# Substitutions in a minibinder against a bacterial four helix bundle protein

The target was a four helix bundle protein from bacteria.

Target sequence: MAHTFKNIKVWQKAHEMVLEVYKVTNKFPHSEKYGLVSQLRRSAASVPTNIVEGYKRKSNKDFAHYLNMADSSLEETKYHLLLANDLGYLNKDNYEELTAVADEVGRMLFGFQQKLTT

Starting binder sequence: SKEAELKEIKEEIERNVANRLFKFLDDAAEANEKGLNDDEEGDFKDATPEDVKEFKDMFRASIDKAIEEIANI

Predicted complex (target, then binder):
Amino acid sequence: MAHTFKNIKVWQKAHEMVLEVYKVTNKFPHSEKYGLVSQLRRSAASVPTNIVEGYKRKSNKDFAHYLNMADSSLEETKYHLLLANDLGYLNKDNYEELTAVADEVGRMLFGFQQKLTT
Amino acid sequence: SKEAELKEIKEEIERNVANRLFKFLDDAAEANEKGLNDDEEGDFKDATPEDVKEFKDMFRASIDKAIEEIANI
């Protein structure tokens, strides 16, 4: 399987990030269920969703546009992680680990966009 | 309850992330099988129904593992 879908790796890494977001936000206070929990989960899930929309595009320009939107959602996710850490909902170790995963997704998105626009 | 919350989380992930990708992959594999895919340079040009099934199984396993980890917190 992995060899057949070798170009889906950026999506797989983004999905990994989403699962980690769900794990850490499950520990957030219930008072944030419809606030920061909801916002963080939605911004994280938008990353792989935009990547999939990009796969559906026939032009590289349109594809790169969706990857740029995925990158924007990723930056929103990083901000929400920072906020969660500043508010004390997300401890330092989990914040650093999840930010490292998000940073890797960002590097993969950038490399993919370069491939599409050269 | 915790069981109800875990079920809600799993369904939310499946609805928001998995189902859109699965539908796209199913459509791509169907087009390839019928010789209808004109995207010769696309990332999924050689995908078969068997490849899609293997990917779906791996993806579902990753969700199940994440749910188990949340349940053990």

Every structure and every effect on binding described here came from computation, and none was measured experimentally.

1. The S62->Y variant showed poorer predicted binding than the starting design, which served as the first reference. In helix 2 of the binder, S62 had formed a hydrogen bond with target H15. The mutant could not be placed reliably on the target, so its contacts were unknown, although a tyrosine ring may have been too large for a site that suited a short hydroxyl side chain. Serine was retained.

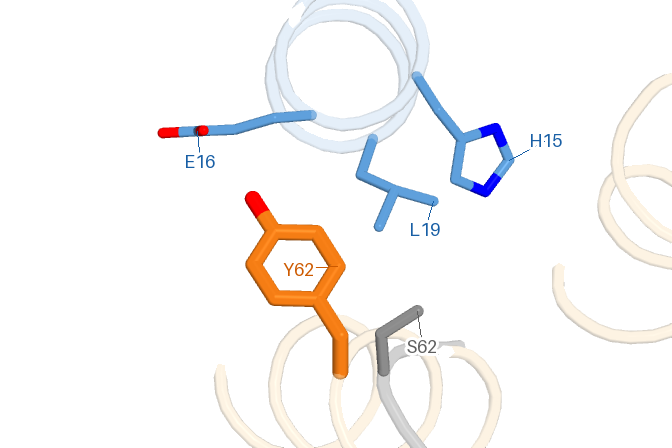
S62->Y is shown near target H15, E16 and L19, with the old side chain in gray, the new one in orange and target residues in blue. These views use one predicted model apiece and draw its polar contacts as dashes; the text goes by what most predictions agree on, which may be fewer bonds.

2. For this binder, the combination of I13->V, L25->F and F44->V was predicted to hinder binding. In helix 1, I13 had rested against target L19 and Y22, and L25 against target F5, while the loop residue F44 had met target F5, I8 and Y55. The mutant gave no dependable binding arrangement. Resizing these hydrophobic side chains together probably spoiled their fit, but no single substitution could be blamed, and none was kept.

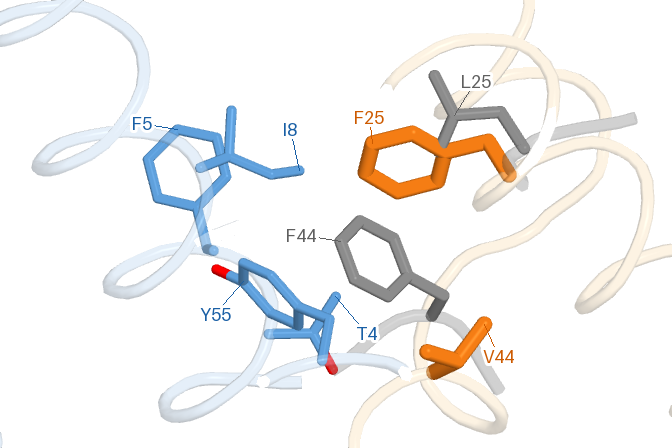
F44->V and L25->F are shown with target T4, F5, I8 and Y55.

3. Following I73->Q, the binder was expected to bind the target more tightly. The C-terminal isoleucine had only leaned against target K27. Glutamine preserved that contact and added hydrogen bonds to target N26 and the backbone of target K23, suggesting that an amide suited this polar edge of the site better than a hydrocarbon. This mutant became the reference.

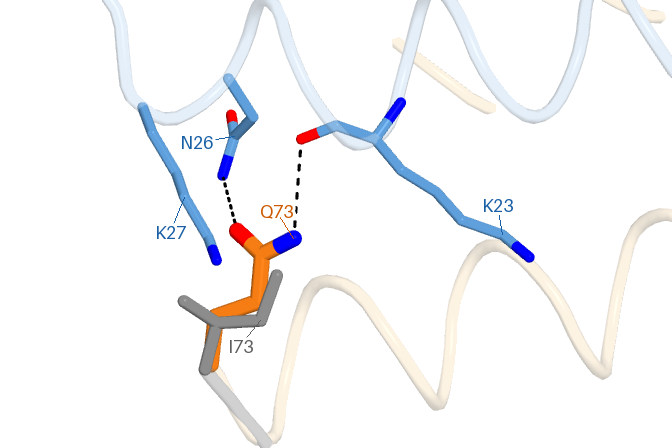
I73->Q is shown beside target K23, N26 and K27.

4. Our model estimated that F44->I diminished binding. The aromatic ring in the binder's loop had lain among target F5, I8 and Y55, whereas isoleucine only grazed target T4. Binder L21 also lost target I8, and gains elsewhere, including a salt bridge from binder E12 to target R41, did not compensate. The shorter, branched side chain apparently could not span this hydrophobic patch, and F44 stayed.

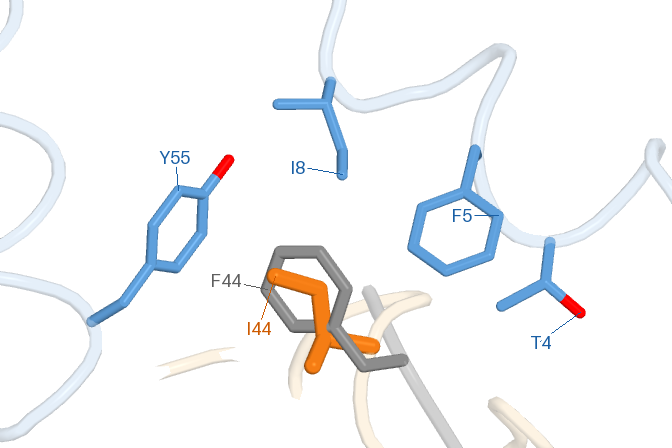
F44->I is shown among target T4, F5, I8 and Y55.

5. In the presence of A47->M, predicted binding appeared essentially unaffected. The loop alanine had touched target F5, but methionine found no lasting partner. Binder F59 exchanged target H15 for Q12, while binder L25 and F55 lost target F5 and W11, respectively. These shifts did not readily explain the neutral result, and the substitution was not carried forward.

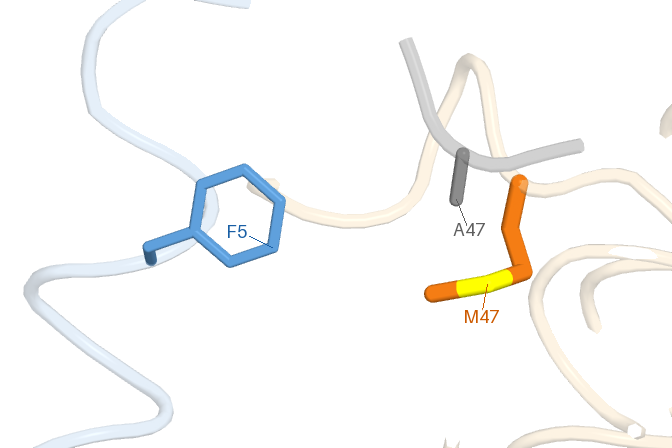
A47->M is shown next to target F5.

6. Following D43->E, the modelled complex showed about the same binding. Aspartate in the binder's loop had contacted target N7 and hydrogen-bonded to it. The longer glutamate did likewise, and also reached target K6 and bonded to the backbone of both residues. The extra polar contacts may have done little more than replace bonds to water. The reference kept D43.

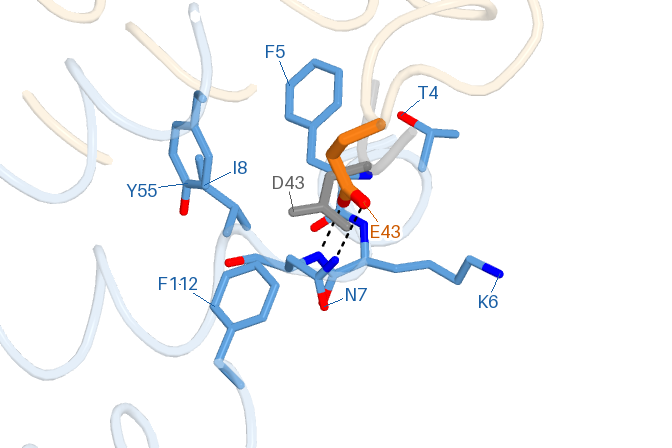
D43->E is shown with target K6, N7 and their neighbours.

7. The variant combining F24->Y, D51->L and A66->Q showed poorer predicted binding. Binder Y24 stayed against target Y55 and K56 and added a hydrogen bond to the Y55 backbone. In helix 2, L51 touched target F5 as aspartate had, while Q66 kept target L19 and bonded to target E20. However, the hydrogen bonds from binder S62 to target H15 and from binder Q73 to target N26 disappeared. Those losses may have outweighed the gains, and the set was dropped.

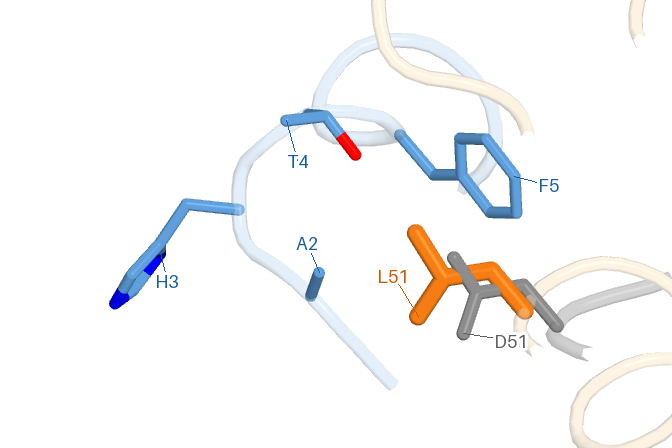
D51->L is shown near target A2, H3, T4 and F5.

8. For this binder, F59->V was predicted to help binding greatly. Valine in helix 2 contacted target W11 and H15, just as phenylalanine had. The gains lay elsewhere, with binder L21 reaching target Y55 and binder I63 reaching target H15. The bulky ring had plausibly held the surfaces apart, whereas a compact hydrophobic side chain let both helices settle closer. This mutant, which also carried Q73, became the reference.

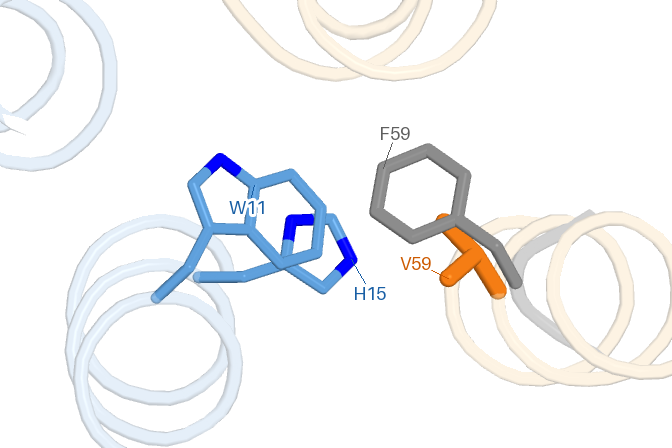
F59->V is shown against target W11 and H15.

9. Following I13->A, N16->M and I63->R, the binder was expected to bind far less tightly. Alanine gave up the contacts of I13 with target L19 and Y22. The backbone of N16 had hydrogen-bonded to target T49, but methionine only brushed target A45 and T49. Arginine left the contact of I63 with target H15 and scarcely reached target L19, and binder S62 lost its bond to H15. Both helices thus seemed to loosen, although the cost could not be apportioned. The reference was unchanged.

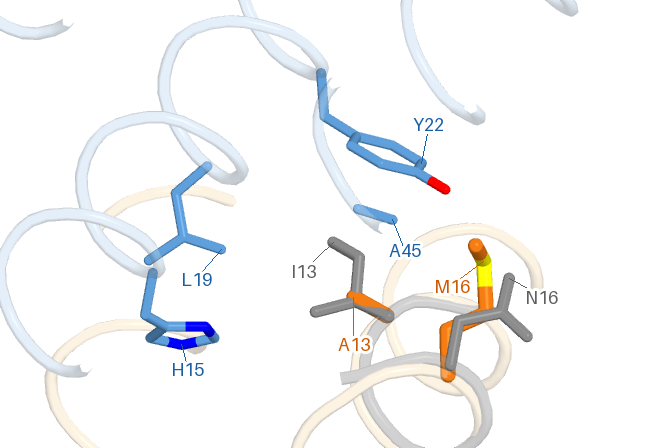
N16->M and I13->A are shown with target H15, L19, Y22 and A45.

10. Our model estimated that D43->I did not appreciably change binding. Aspartate had contacted target K6 and N7, with a main-chain hydrogen bond to K6 and a side-chain bond to N7. Isoleucine lay against target N7 and Y55 without those bonds, and binder R20 lost target T49. Nonpolar contact apparently replaced polar contact at about equal value, and D43 remained in the reference.

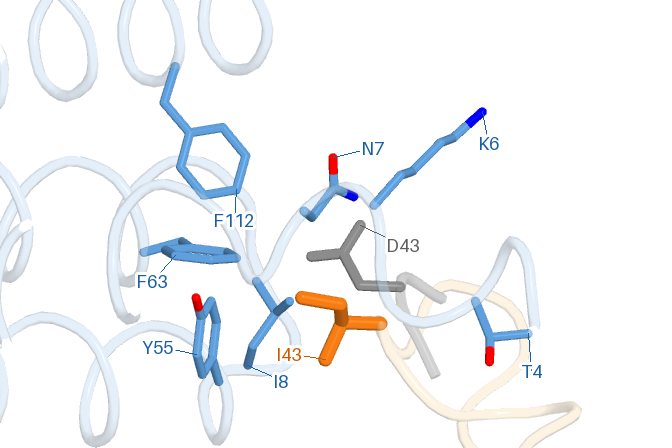
D43->I is shown with target residues including K6, N7 and Y55.

11. In the presence of F55->I, computed binding appeared largely unaffected. Phenylalanine in helix 2 of the binder had touched target M1, F5, I8, W11 and Q12, whereas isoleucine touched only F5. The broad reach of the ring therefore seemed to bring little net benefit. The substitution was not adopted on its own.

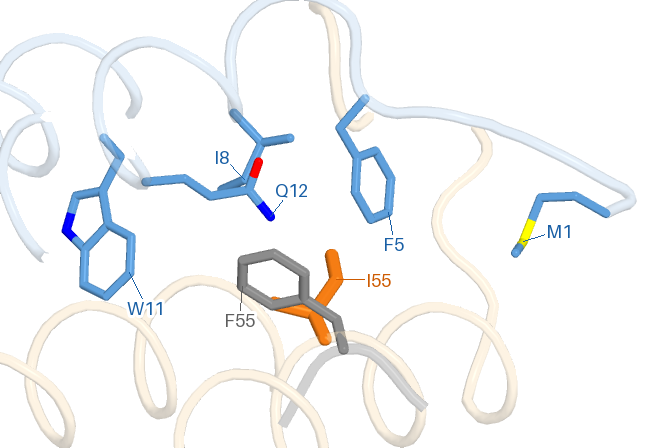
F55->I is shown among target M1, F5, I8, W11 and Q12.

12. Following E12->F, the modelled complex showed essentially unchanged binding. Glutamate in helix 1 had both touched and hydrogen-bonded to target Y22. Phenylalanine kept the contact without the bond and extended to target A45, while binder V17 lost target W11 and A45. The gains and losses probably cancelled, and E12 was retained.

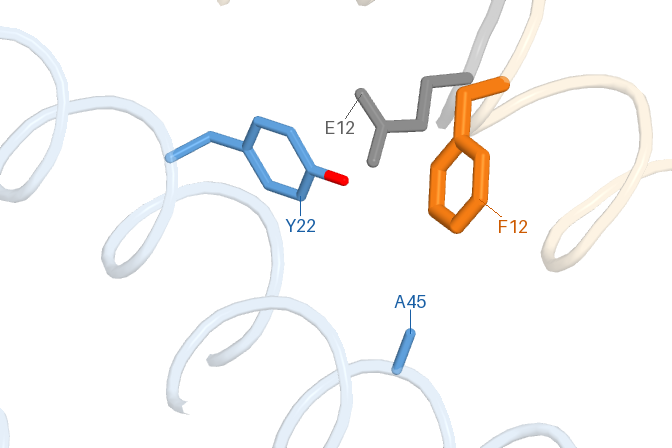
E12->F is shown beside target Y22 and A45.

13. The L21->Q variant showed poorer predicted binding. Leucine in helix 1 had occupied a hydrophobic patch formed by target I8, W11, V52 and Y55, but glutamine made only glancing contact with target V52 and K56. Binder F22 moved onto target W11 and V52, while binder N16 lost its backbone bond to target T49 and binder V17 lost target A45 and P48. A polar amide was presumably a poor match for this patch, so leucine stayed.

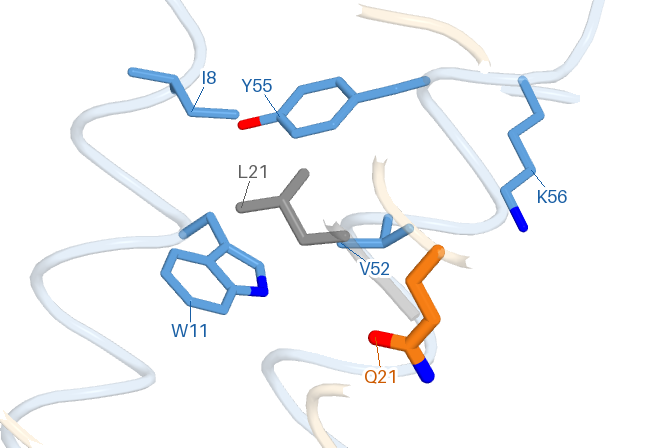
L21->Q is shown with target I8, W11, V52, Y55 and K56.

14. For this binder, G42->D, D43->I and F55->I together were predicted to help binding. Loop position 42 had no persistent target contact before or after. I43 left target K6, stayed against target N7 with a hydrogen bond from its own backbone, and reached the rings of target F63 and F112. I55 kept only target I8. Binder F44 and A47 left target F5, with F44 gaining target T4 and N7, and binder D46 gained target H3. Because D43->I and F55->I had each been neutral alone, the benefit may have come from a jointly rearranged loop; G42->D was never tested separately. All three entered the reference.

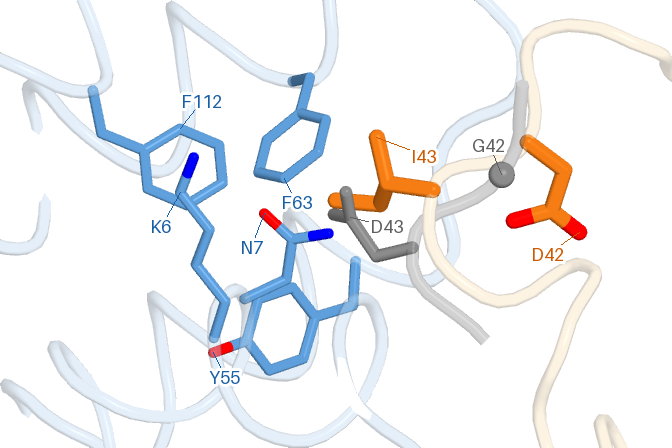
D43->I and G42->D are shown near target K6, N7, Y55, F63 and F112.

15. Following L21->R, the binder was expected to bind the target far less tightly. Leucine had nestled against target W11, V52 and Y55, and the mutant yielded no trustworthy model of the complex. Together with the glutamine result, this suggested that the patch disfavored polar groups, with a long, charged side chain especially costly to bury. L21 was kept.

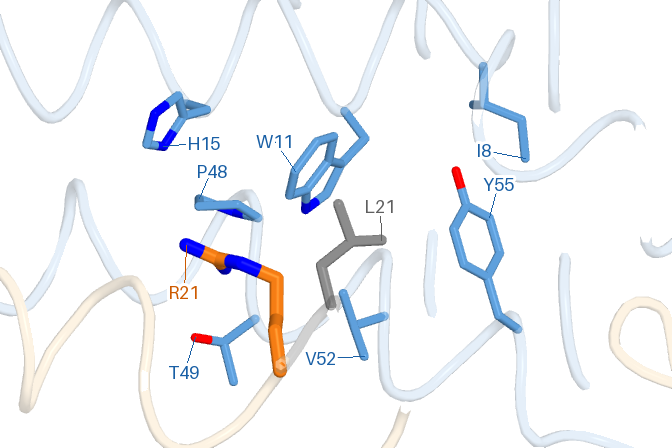
L21->R is shown with target residues including W11, V52 and Y55.

16. Our model estimated that F24->Y diminished binding. Either ring in helix 1 lay against target Y55 and K56, and tyrosine added a hydrogen bond to the Y55 backbone. Meanwhile, binder I43 shifted from target F112 to Y55, and binder D46 lost target H3. The new bond may not have repaid the cost of desolvating the hydroxyl and disturbing the loop, which was also consistent with mutant 7. Phenylalanine was retained.

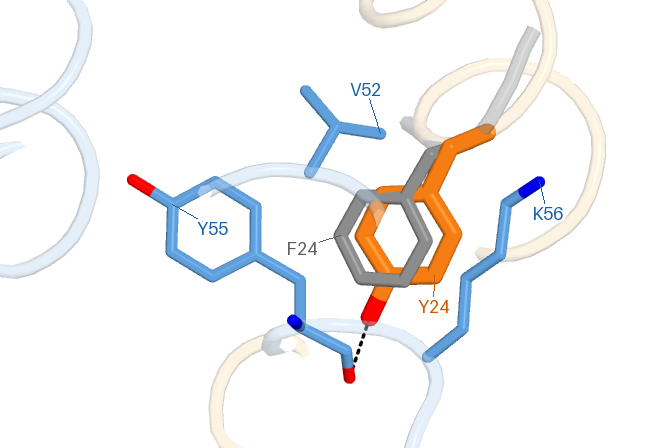
F24->Y is shown against target V52, Y55 and K56.

17. In the presence of I13->F, predicted binding appeared greatly diminished. Phenylalanine kept the contacts of isoleucine with target L19 and Y22 and added target V18. However, binder N16 lost its backbone bond to target T49, and binder V17 and V59 lost target A45 and H15, respectively. The larger ring may have acted as a wedge, gaining contact locally while lifting other residues away. The reference kept I13.

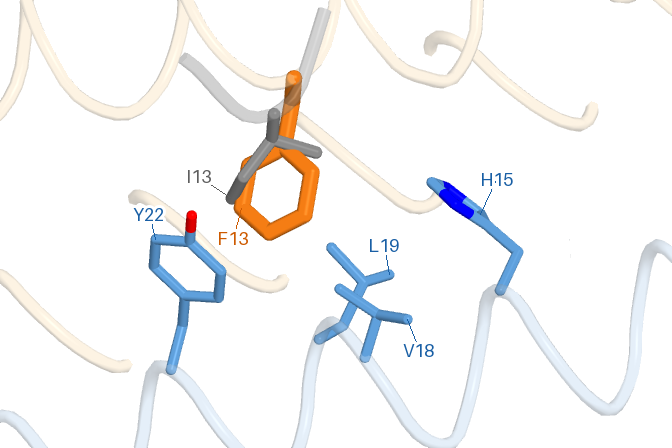
I13->F is shown with target H15, V18, L19 and Y22.

18. Following F24->L, F44->Y and V59->A, the modelled complex showed severely impaired binding. L24 preserved the contacts with target Y55 and K56. Y44 kept target T4 and Y55 but lost N7 and I8, and A59 kept target W11 but lost H15. Binder D46 also lost its hydrogen bonds to target T4. Thinner hydrophobic packing and a displaced loop were plausible causes, though neither was isolated, and the set was discarded.

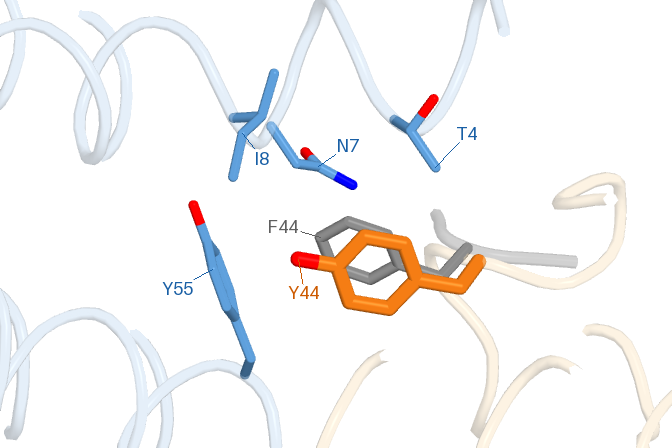
F44->Y is shown among target T4, N7, I8 and Y55.

19. The variant combining I43->E, I55->L and A66->V showed poorer predicted binding. Glutamate hydrogen-bonded to target K6 and N7 but gave up target F63 and F112. L55 added target F5 to the existing contact with target I8, and V66 touched target L19 as alanine had. Binder F44 and A47 returned to target F5, and binder L21 lost target Y55. The loop seemed to revert toward its earlier arrangement, although this could not be assigned to one substitution. None was kept.

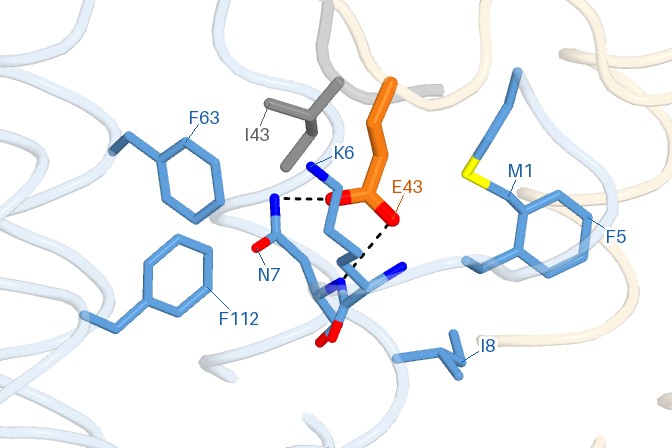
I43->E is shown with target residues including K6, N7, F63 and F112.

The best design overall was mutant 14, which carried G42->D, D43->I, F55->I, F59->V and I73->Q and was predicted to bind far better than the starting design.

Final binder sequence: SKEAELKEIKEEIERNVANRLFKFLDDAAEANEKGLNDDEEDIFKDATPEDVKEIKDMVRASIDKAIEEIANQ

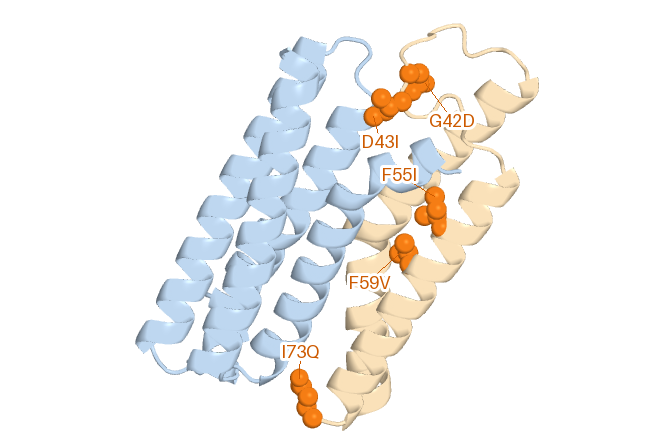
The final complex is shown with the target in pale blue, the binder in pale orange and the side chains that differ from the start as orange spheres.

Taken together, the predictions favored a hydrophobic binding face with closely matched side-chain sizes. In helix 1, they favored isoleucine at 13 against target L19 and Y22, leucine at 21 against target W11, V52 and Y55, and phenylalanine at 24 against target Y55 and K56. In helix 2, a compact valine at 59, facing target W11 and H15, gave the largest predicted gain. Polar residues were favored where they found suitable partners, as with serine at 62 beside target H15 and glutamine at 73 beside target K23 and N26.

In the loop, the predictions favored phenylalanine at 44 against target I8 and Y55. Isoleucine at 43, reaching target F63 and F112, was favored in combination with binder D42 and I55. Binder positions 12, 43, 47 and 55 tolerated the single substitutions tried. The predictions argued against polar or charged residues at 21, bulky rings at 13, 59 or 62, a smaller branched side chain at 44, and an added hydroxyl at 24. Extra contacts at one residue were a poor guide to predicted binding when they came at the expense of the fit elsewhere.